The target is importin subunit beta-1 from Mesangiospermae.

Target sequence: MFVMPMLQSAAELSAHTSEADDEKLEYTNLLRNGILEAYSGIFQGIKNSTKTQLLIPHALHILQFLHSIYMEKDMDDVVMKTAIGVLGDLADTLGSNASSLFQQSLSSRDILSECLSSEDHLIKESAEWARLAIGRAIYV

Starting nanobody, numbered sequentially: QLQLVESGGGLVQAGGSLRLSCTASGSAGSMGWFRQGPGKEREFVAYILLRRGNTYYADSVKGRFTISRDNAKNTLYLQMNSLKSEDTAVYYCAAVDLERGLENVWGKGTRVTVSS

Backbone model:
């Protein structure tokens, strides 16, 4: 999991540069989406392997990153759709290893609840899948 | 640093009511109540969404408990009616820390005992 420290550093940098400059915001959203896609690729690459245990120490940081994106004033729909997908991928990949995390996480409930109420059909559809993945992680 | 202080716990007879309060000192996002019964893991009870104020409840308390929030006082409430012995637990307030982006910030808890 050599790339995890690099992704964490990039995530922290993206949160630090979020100011009210339109040009910086657009760049920040592109960076955030790239980080999210990297997480999704890692999850897909290690799913159903013994390497999924290596994600457990990073799960909290990933949730914190997703929450920081959710708290953005002018949420980009592409970033938000990717973010809710990563939430579901995290739950799906970790399975029962994430049960306690998801049972107690207010940030994941916050993100999920907003996306399930979204007027954007694609975001809502991704959120419905994420809800099922989280349910499977909790109730196994 | 965000801190949460619960109050309102106590001893109450089955069928009775209690109102729990949680005052936040700092910038709190969405807030919720969890509980831990004797020999059990901490479980979700109720949650209120920051932006829309939507409320969500565990099935075991739906219809009996009401969560609410007074933003001017930075205080979360849980009205508990029709209490049952299985509601006996330490009740914890939890919040998302908007300034630090940490996992849940937890209060110290308040004990509720429901006697038959």
């Amino acid at each position: 999991m050599f790339v995890m420290p690099m992704l964490q550093s990039a995530a922290e940098l993206s949160a630090h540069t979020s100011e009210a400059d339109d040009e910086k915001l657009e760049y920040t959203n592109l960076l955030r989406n790239g980080i999210l896609e990297a997480y999704s690729g890692i999850f897909q690459g290690i799913k159903n392997s013994t390497k999924t245990q290596l994600l457990i120490p990073h799960a909290l940081h990933i949730l914190q990153f997703l929450h920081s994106i959710y708290m953005e004033k002018d949420m980009d729909d592409v970033v938000m759709k990717t973010a809710i997908g990563v939430l579901g991928d995290l739950a799906d990949t970790l399975g029962s290893n994430a049960s306690s995390l998801f049972q107690q996480s207010l940030s994941s409930r916050d993100i999920l609840s907003e996306c399930l109420s979204s007027e954007d059909h694609l975001i809502k559809e991704s959120a419905e899948w994420a809800r099922l993945a989280i349910g499977r992680a909790i109730y196994v | 640093q965000l801190q949460l202080v619960e109050s309102g716990g106590g001893l109450v007879q089955a069928g009775g009511s209690l109102r729990l309060s949680c005052t936040a000192s700092g910038s709190a996002g969405s807030m919720g109540w969890f509980r831990q019964g004797p020999g059990k893991e901490r479980e979700f009870v109720a949650y209120i969404l920051l932006r829309r104020g939507n409320t969500y409840y565990a099935d075991s308390v739906k219809g009996r408990f009401t969560i609410s929030r007074d933003n001017a006082k930075n205080t979360l409430y849980l009205q508990m009616n029709s209490l049952k012995s299985e509601d006996t637990a330490v009740y914890y307030c939890a919040a998302v820390d908007l300034e630090r982006g940490l996992e849940n910030v937890w209060g110290k808890g308040t004990r509720v005992t429901v006697s038959s």

All structures and binding changes here are computational predictions, not measurements.

Q: What does R51Y do to the starting binder?

A: Predicted affinity is lower, so the starting design remains the parent, on which the next round builds. Binder Arg51 only grazes target Tyr70, Glu72 and Glu114, and the variant cannot be placed reliably. With two glutamates nearby, losing the positive charge may be costly.

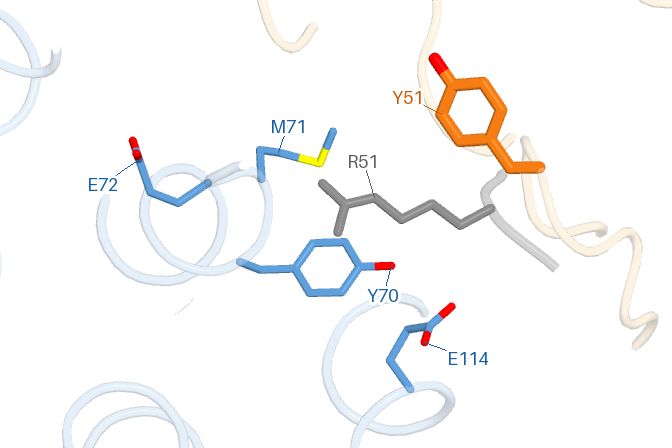
R51Y overlaid on the parent's pose near target Tyr70, Glu72 and Glu114, with the old side chain gray, the new one orange and target residues blue. Throughout, dashed lines are the polar contacts of just the one model drawn; the text follows the consensus of the predictions, so the two can differ.

Q: How does the binder fare with S30Y?

A: It is expected to be a weaker binder, and the substitution is dropped. Binder Ser30 hydrogen-bonds to target Asp110. Tyrosine's position is uncertain, but its ring may be too large to preserve that close polar contact.

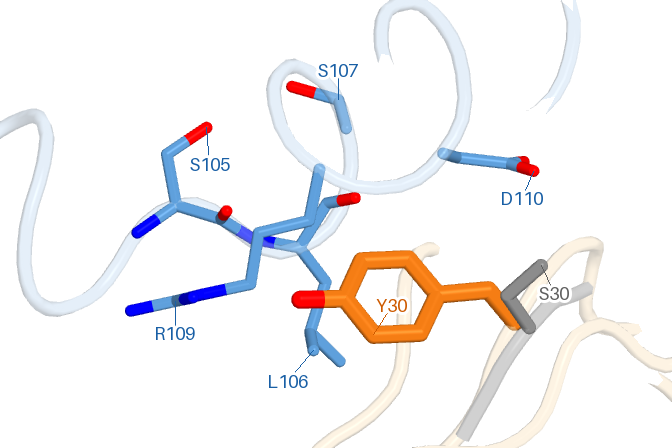
S30Y on the parent's pose, beside target Leu106, Arg109 and Asp110.

Q: What happens when G32L, G101L and N104H are combined?

A: Predicted affinity falls, and the parent stays. Binder Gly32 brushes target Leu106, while the backbone of binder Gly101 hydrogen-bonds to target Gln64. Binder Asn104 hydrogen-bonds to the backbone of target Gln104 and Leu106 and rests against that leucine. Larger side chains could crowd these sites, but the variant has no dependable pose and no single substitution can be blamed.

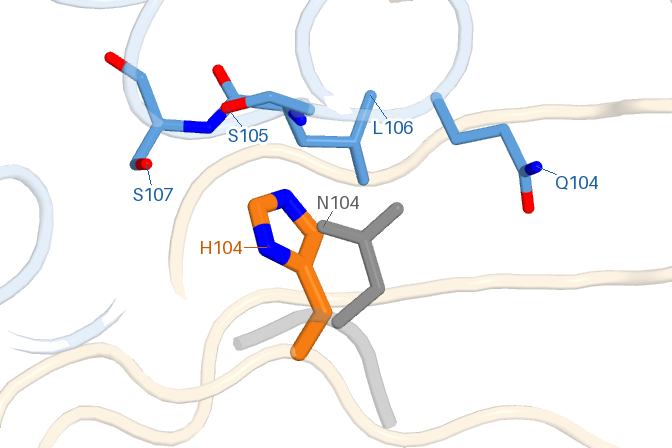
N104H on the parent's pose, beside target Gln104 to Ser107.

Q: What follows from S30R, Y56N and E103L together?

A: Predicted affinity is lower, and none is kept. In the parent, Ser30 bonds to target Asp110, Tyr56 lies against target Ser113, and Glu103 meets target Leu60. Disturbing any of these could matter, but the new contacts are unresolved.

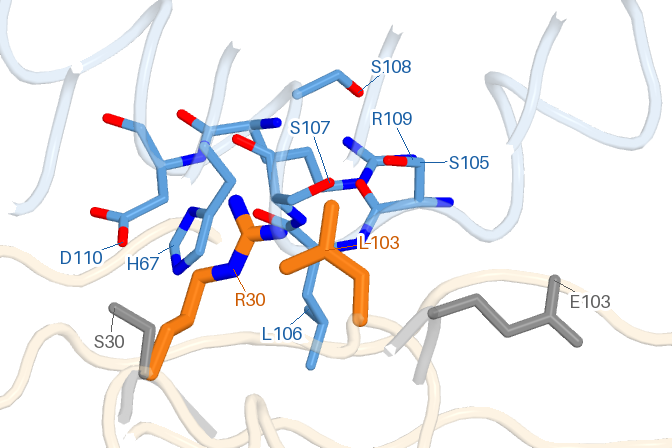
E103L and S30R on the parent's pose, with target His67 and Ser105 to Asp110.

Q: What about N104W alone?

A: A weaker binder is expected, so binder Asn104 is retained. Its compact amide seems suited to bonding with the target backbone. Tryptophan probably cannot reproduce that geometry, although its placement is uncertain.

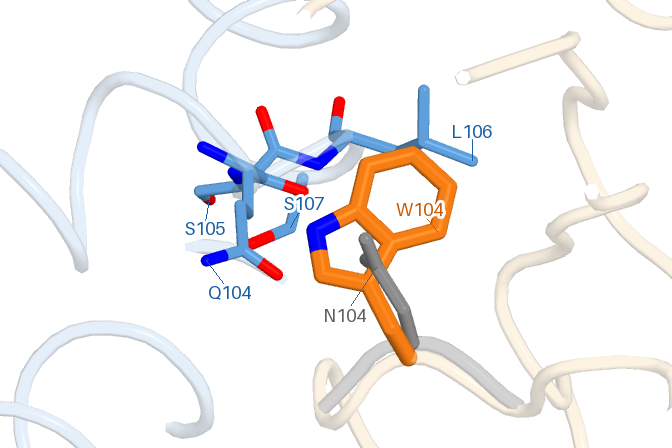
N104W on the parent's pose, near target Gln104 to Ser107.

Q: How does G101F compare with the parent?

A: Its predicted affinity is lower, and glycine stays. Binder Gly101 reaches target Gln64 through its backbone. A phenyl ring might crowd that approach or restrict the loop's shape, though no reliable pose confirms this.

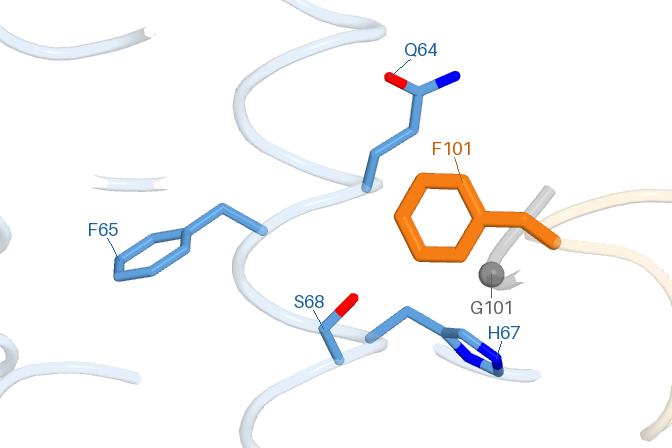
G101F near target Gln64, Phe65, His67 and Ser68.

Q: What is the effect of Y47H?

A: Predicted affinity is about the same, and the parent stands. Binder Tyr47 lies across target Leu106, Arg109 and Asp110, hydrogen-bonding to the aspartate's side chain and backbone. Histidine keeps the packing and the side-chain bond, exchanging the backbone bond for one to target Ser113. Elsewhere, binder Leu102 gains contact with target Gln64 and His67, while binder Trp106 loses target Gln104. These changes seem to balance.

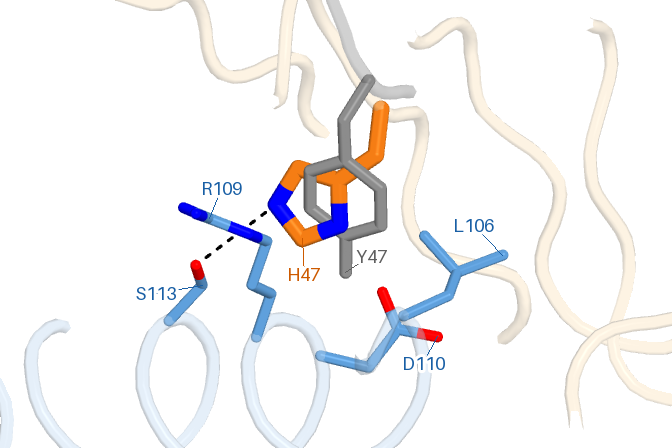
Y47H beside target Leu106, Arg109, Asp110 and Ser113.

Q: And Y47F, at the same position?

A: This variant is expected to be a weaker binder and is set aside. Phenylalanine keeps the ring but lacks the hydroxyl. Its pose is uncertain, yet the contrast with histidine suggests that hydrogen bonding to target Asp110 matters here.

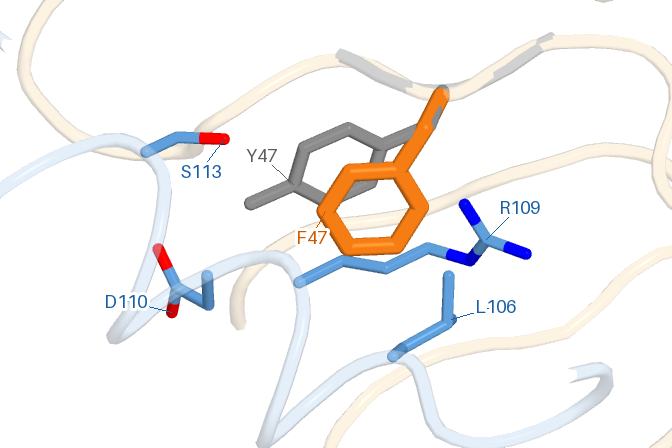
Y47F on the parent's pose, near target Leu106, Arg109 and Asp110.

Q: What comes of combining Y47K, R51K and V96Y?

A: Predicted affinity drops, leaving the parent unchanged. The binder gives up the Tyr47 ring, keeps a positive charge at 51, and enlarges Val96, which sits against target His67 and Leu106. Lost packing or crowding is plausible, but the variant cannot be positioned and the effects cannot be separated.

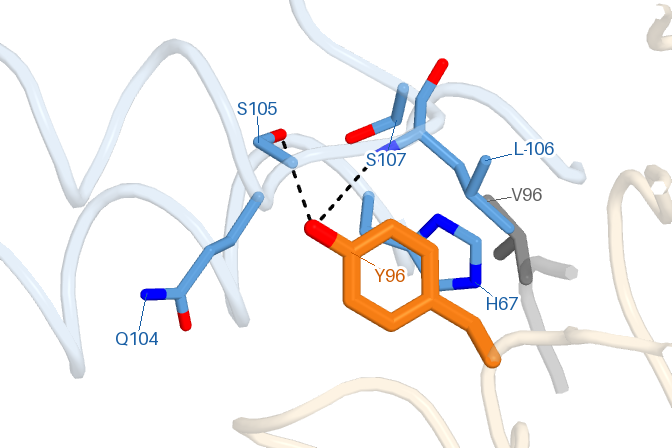
V96Y near target His67 and Gln104 to Ser107.

Q: How do Y47E, A94W and N104Q fare together?

A: A weaker binder is expected, and all three are discarded. Binder Glu47 could repel target Asp110, tryptophan adds bulk where binder Ala94 skims target Leu106, and glutamine lengthens the side chain that bonds to the target backbone. Without a trustworthy pose, each remains only a possible cause.

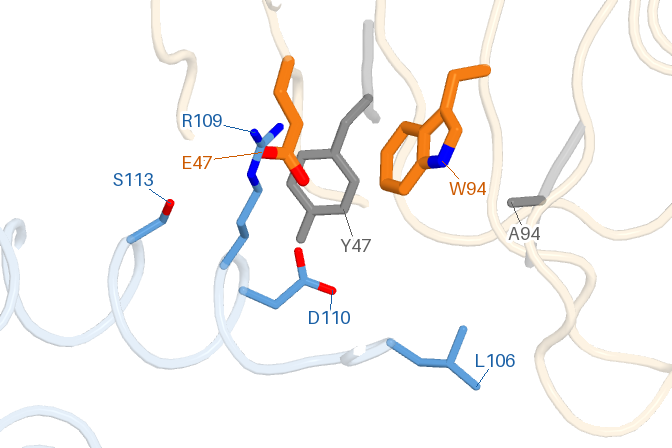
Y47E and A94W with target Leu106, Arg109, Asp110 and Ser113.

Q: What does L102Y do?

A: Predicted affinity is much higher, and this variant becomes the parent. Binder Leu102 scarcely reaches target Gln64. Tyrosine nestles among target Leu60, Leu63, Gln64, His67, Ser105 and Ser107. It hydrogen-bonds to target Ser105 and Ser108, and through its backbone to Gln64. A ring with a polar tip likely suits this mix of leucines and serines. Binder Arg52 also gains contact with target Ser117, while binder Val96 loses target His67.

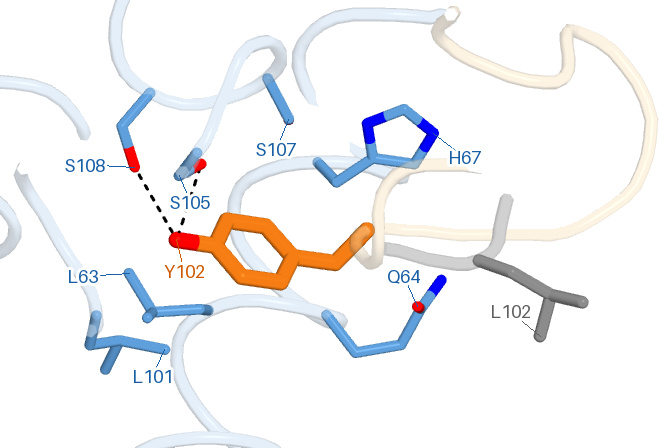
L102Y with the old binder laid onto the new pose, among target Leu63, Gln64, His67, Ser105 and Ser108.

Q: What happens with L49G, L50W and L98H?

A: The result is expected to be a much stronger binder and is the new parent. Binder Leu50 had no consistent contact, whereas Trp50 leans on target Met71 and makes a backbone hydrogen bond to target Asp110. Binder Gly49 gives up most of leucine's contact with that aspartate. Binder His98 still meets target Met71, and its backbone now bonds to target His67.

Binder Arg51 also gains a bond to the backbone of target Glu72 and contact with target Met75, while binder Arg52 and Tyr102 lose packing against target Ser117 and His67, respectively. Fuller coverage of the Met71 region may explain the gain, but the credit belongs to the set.

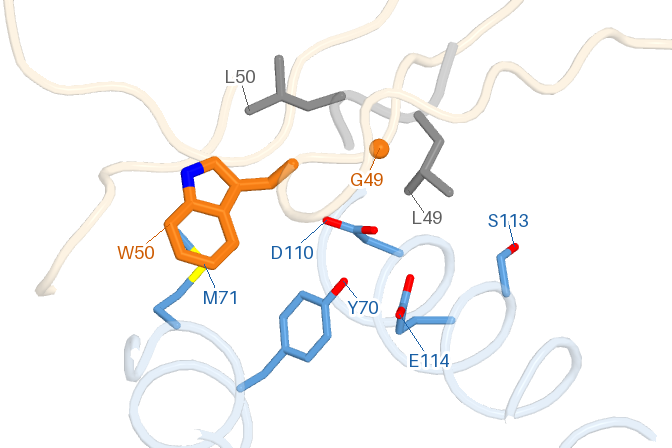
L49G and L50W near target Tyr70, Met71, Asp110 and Glu114.

Q: How does D97N affect this parent?

A: Predicted affinity is essentially unchanged, and binder Asp97 stays. Both residues hydrogen-bond to target His67 through their own backbone, which may be why removing the charge matters little.

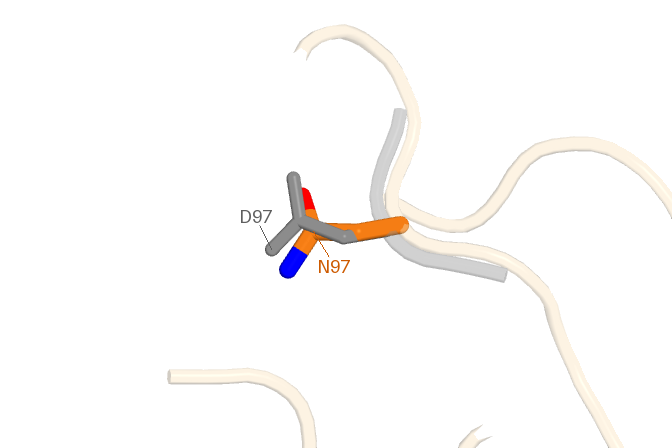
D97N, with no target residue close enough to be drawn.

Q: What results from W50V, R51S and N104I?

A: Predicted affinity is far lower, so the parent is kept. There, binder Arg51 bonds to the backbone of target Tyr70, Glu72 and Lys73 and lies against Tyr70, Met75 and Glu114. Serine is probably too short for that network. Valine offers target Met71 less surface than tryptophan, and isoleucine lacks the amide of binder Asn104. The variant's pose is unresolved, as is each substitution's share of the loss.

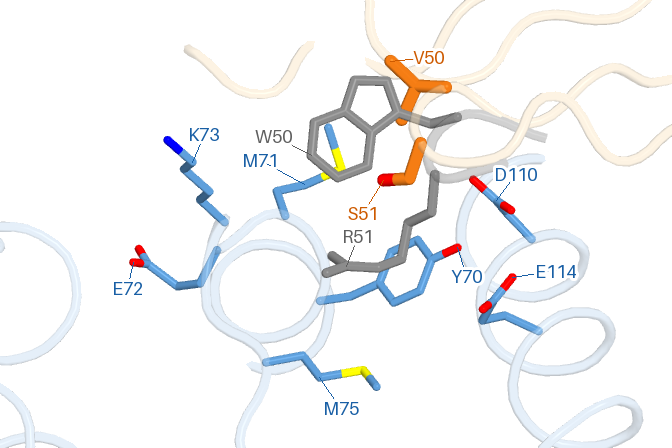
R51S and W50V on the parent's pose, near target Tyr70 to Lys73, Met75 and Glu114.

Q: What about D97Y, Y102V and E103A?

A: A much weaker binder is expected, and the parent stays. Binder Val102 still touches target Leu60, Leu63, Gln64 and Ser107 and adds His67, but loses the hydrogen bonds that Tyr102 makes in this parent to target Ser105 and the Leu101 backbone. Binder Tyr97 loses the backbone bond to target His67, and binder Ala103 no longer reaches target Leu60. Binder Arg42 also loses a bond to target Gln104, and binder Val96 its regained contact with target His67. Any of these losses could contribute.

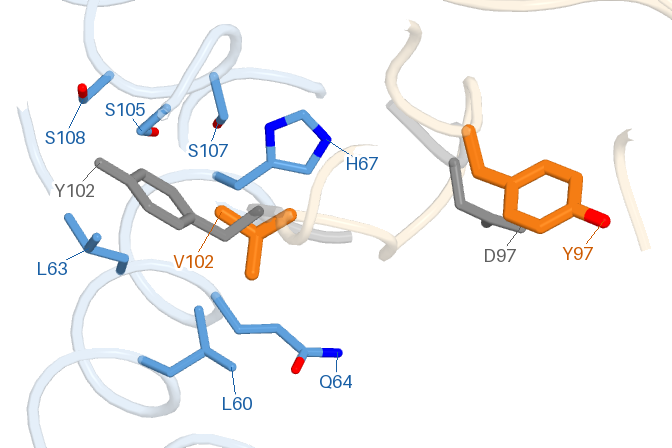
Y102V and D97Y near target Leu60, Leu63, Gln64, His67 and Ser105.

The best design overall carries L49G, L50W, L98H and L102Y. Its predicted affinity is far higher than the starting design's, and its interface is modelled with confidence.

Final sequence: QLQLVESGGGLVQAGGSLRLSCTASGSAGSMGWFRQGPGKEREFVAYIGWRRGNTYYADSVKGRFTISRDNAKNTLYLQMNSLKSEDTAVYYCAAVDHERGYENVWGKGTRVTVSS

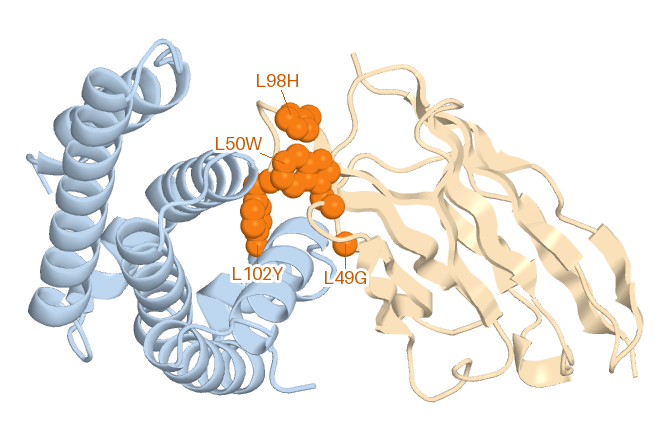
The final complex, with the target pale blue, the binder pale orange and side chains that differ from the start as orange spheres.

Against this target, the predictions favor tyrosine at binder position 102, combining packing near target Leu60 and Leu63 with hydrogen bonding to Ser105. They favor binder Gly49, Trp50 and His98 as a set, with the latter two against target Met71, and a long, positive Arg51 reaching the backbone around target Glu72. Binder Arg52 adds a salt bridge to target Glu114, though it is never varied.

Near target Leu106 and Asp110, the preferred binder residues are a small polar Ser30, a hydrogen-bonding ring at 47 (tyrosine or histidine) and a compact Asn104. Binder position 97 accepts aspartate or asparagine. The predictions discourage bulky rings at binder positions 30, 101 and 104, tyrosine at 51, and a ring without a polar group at 47.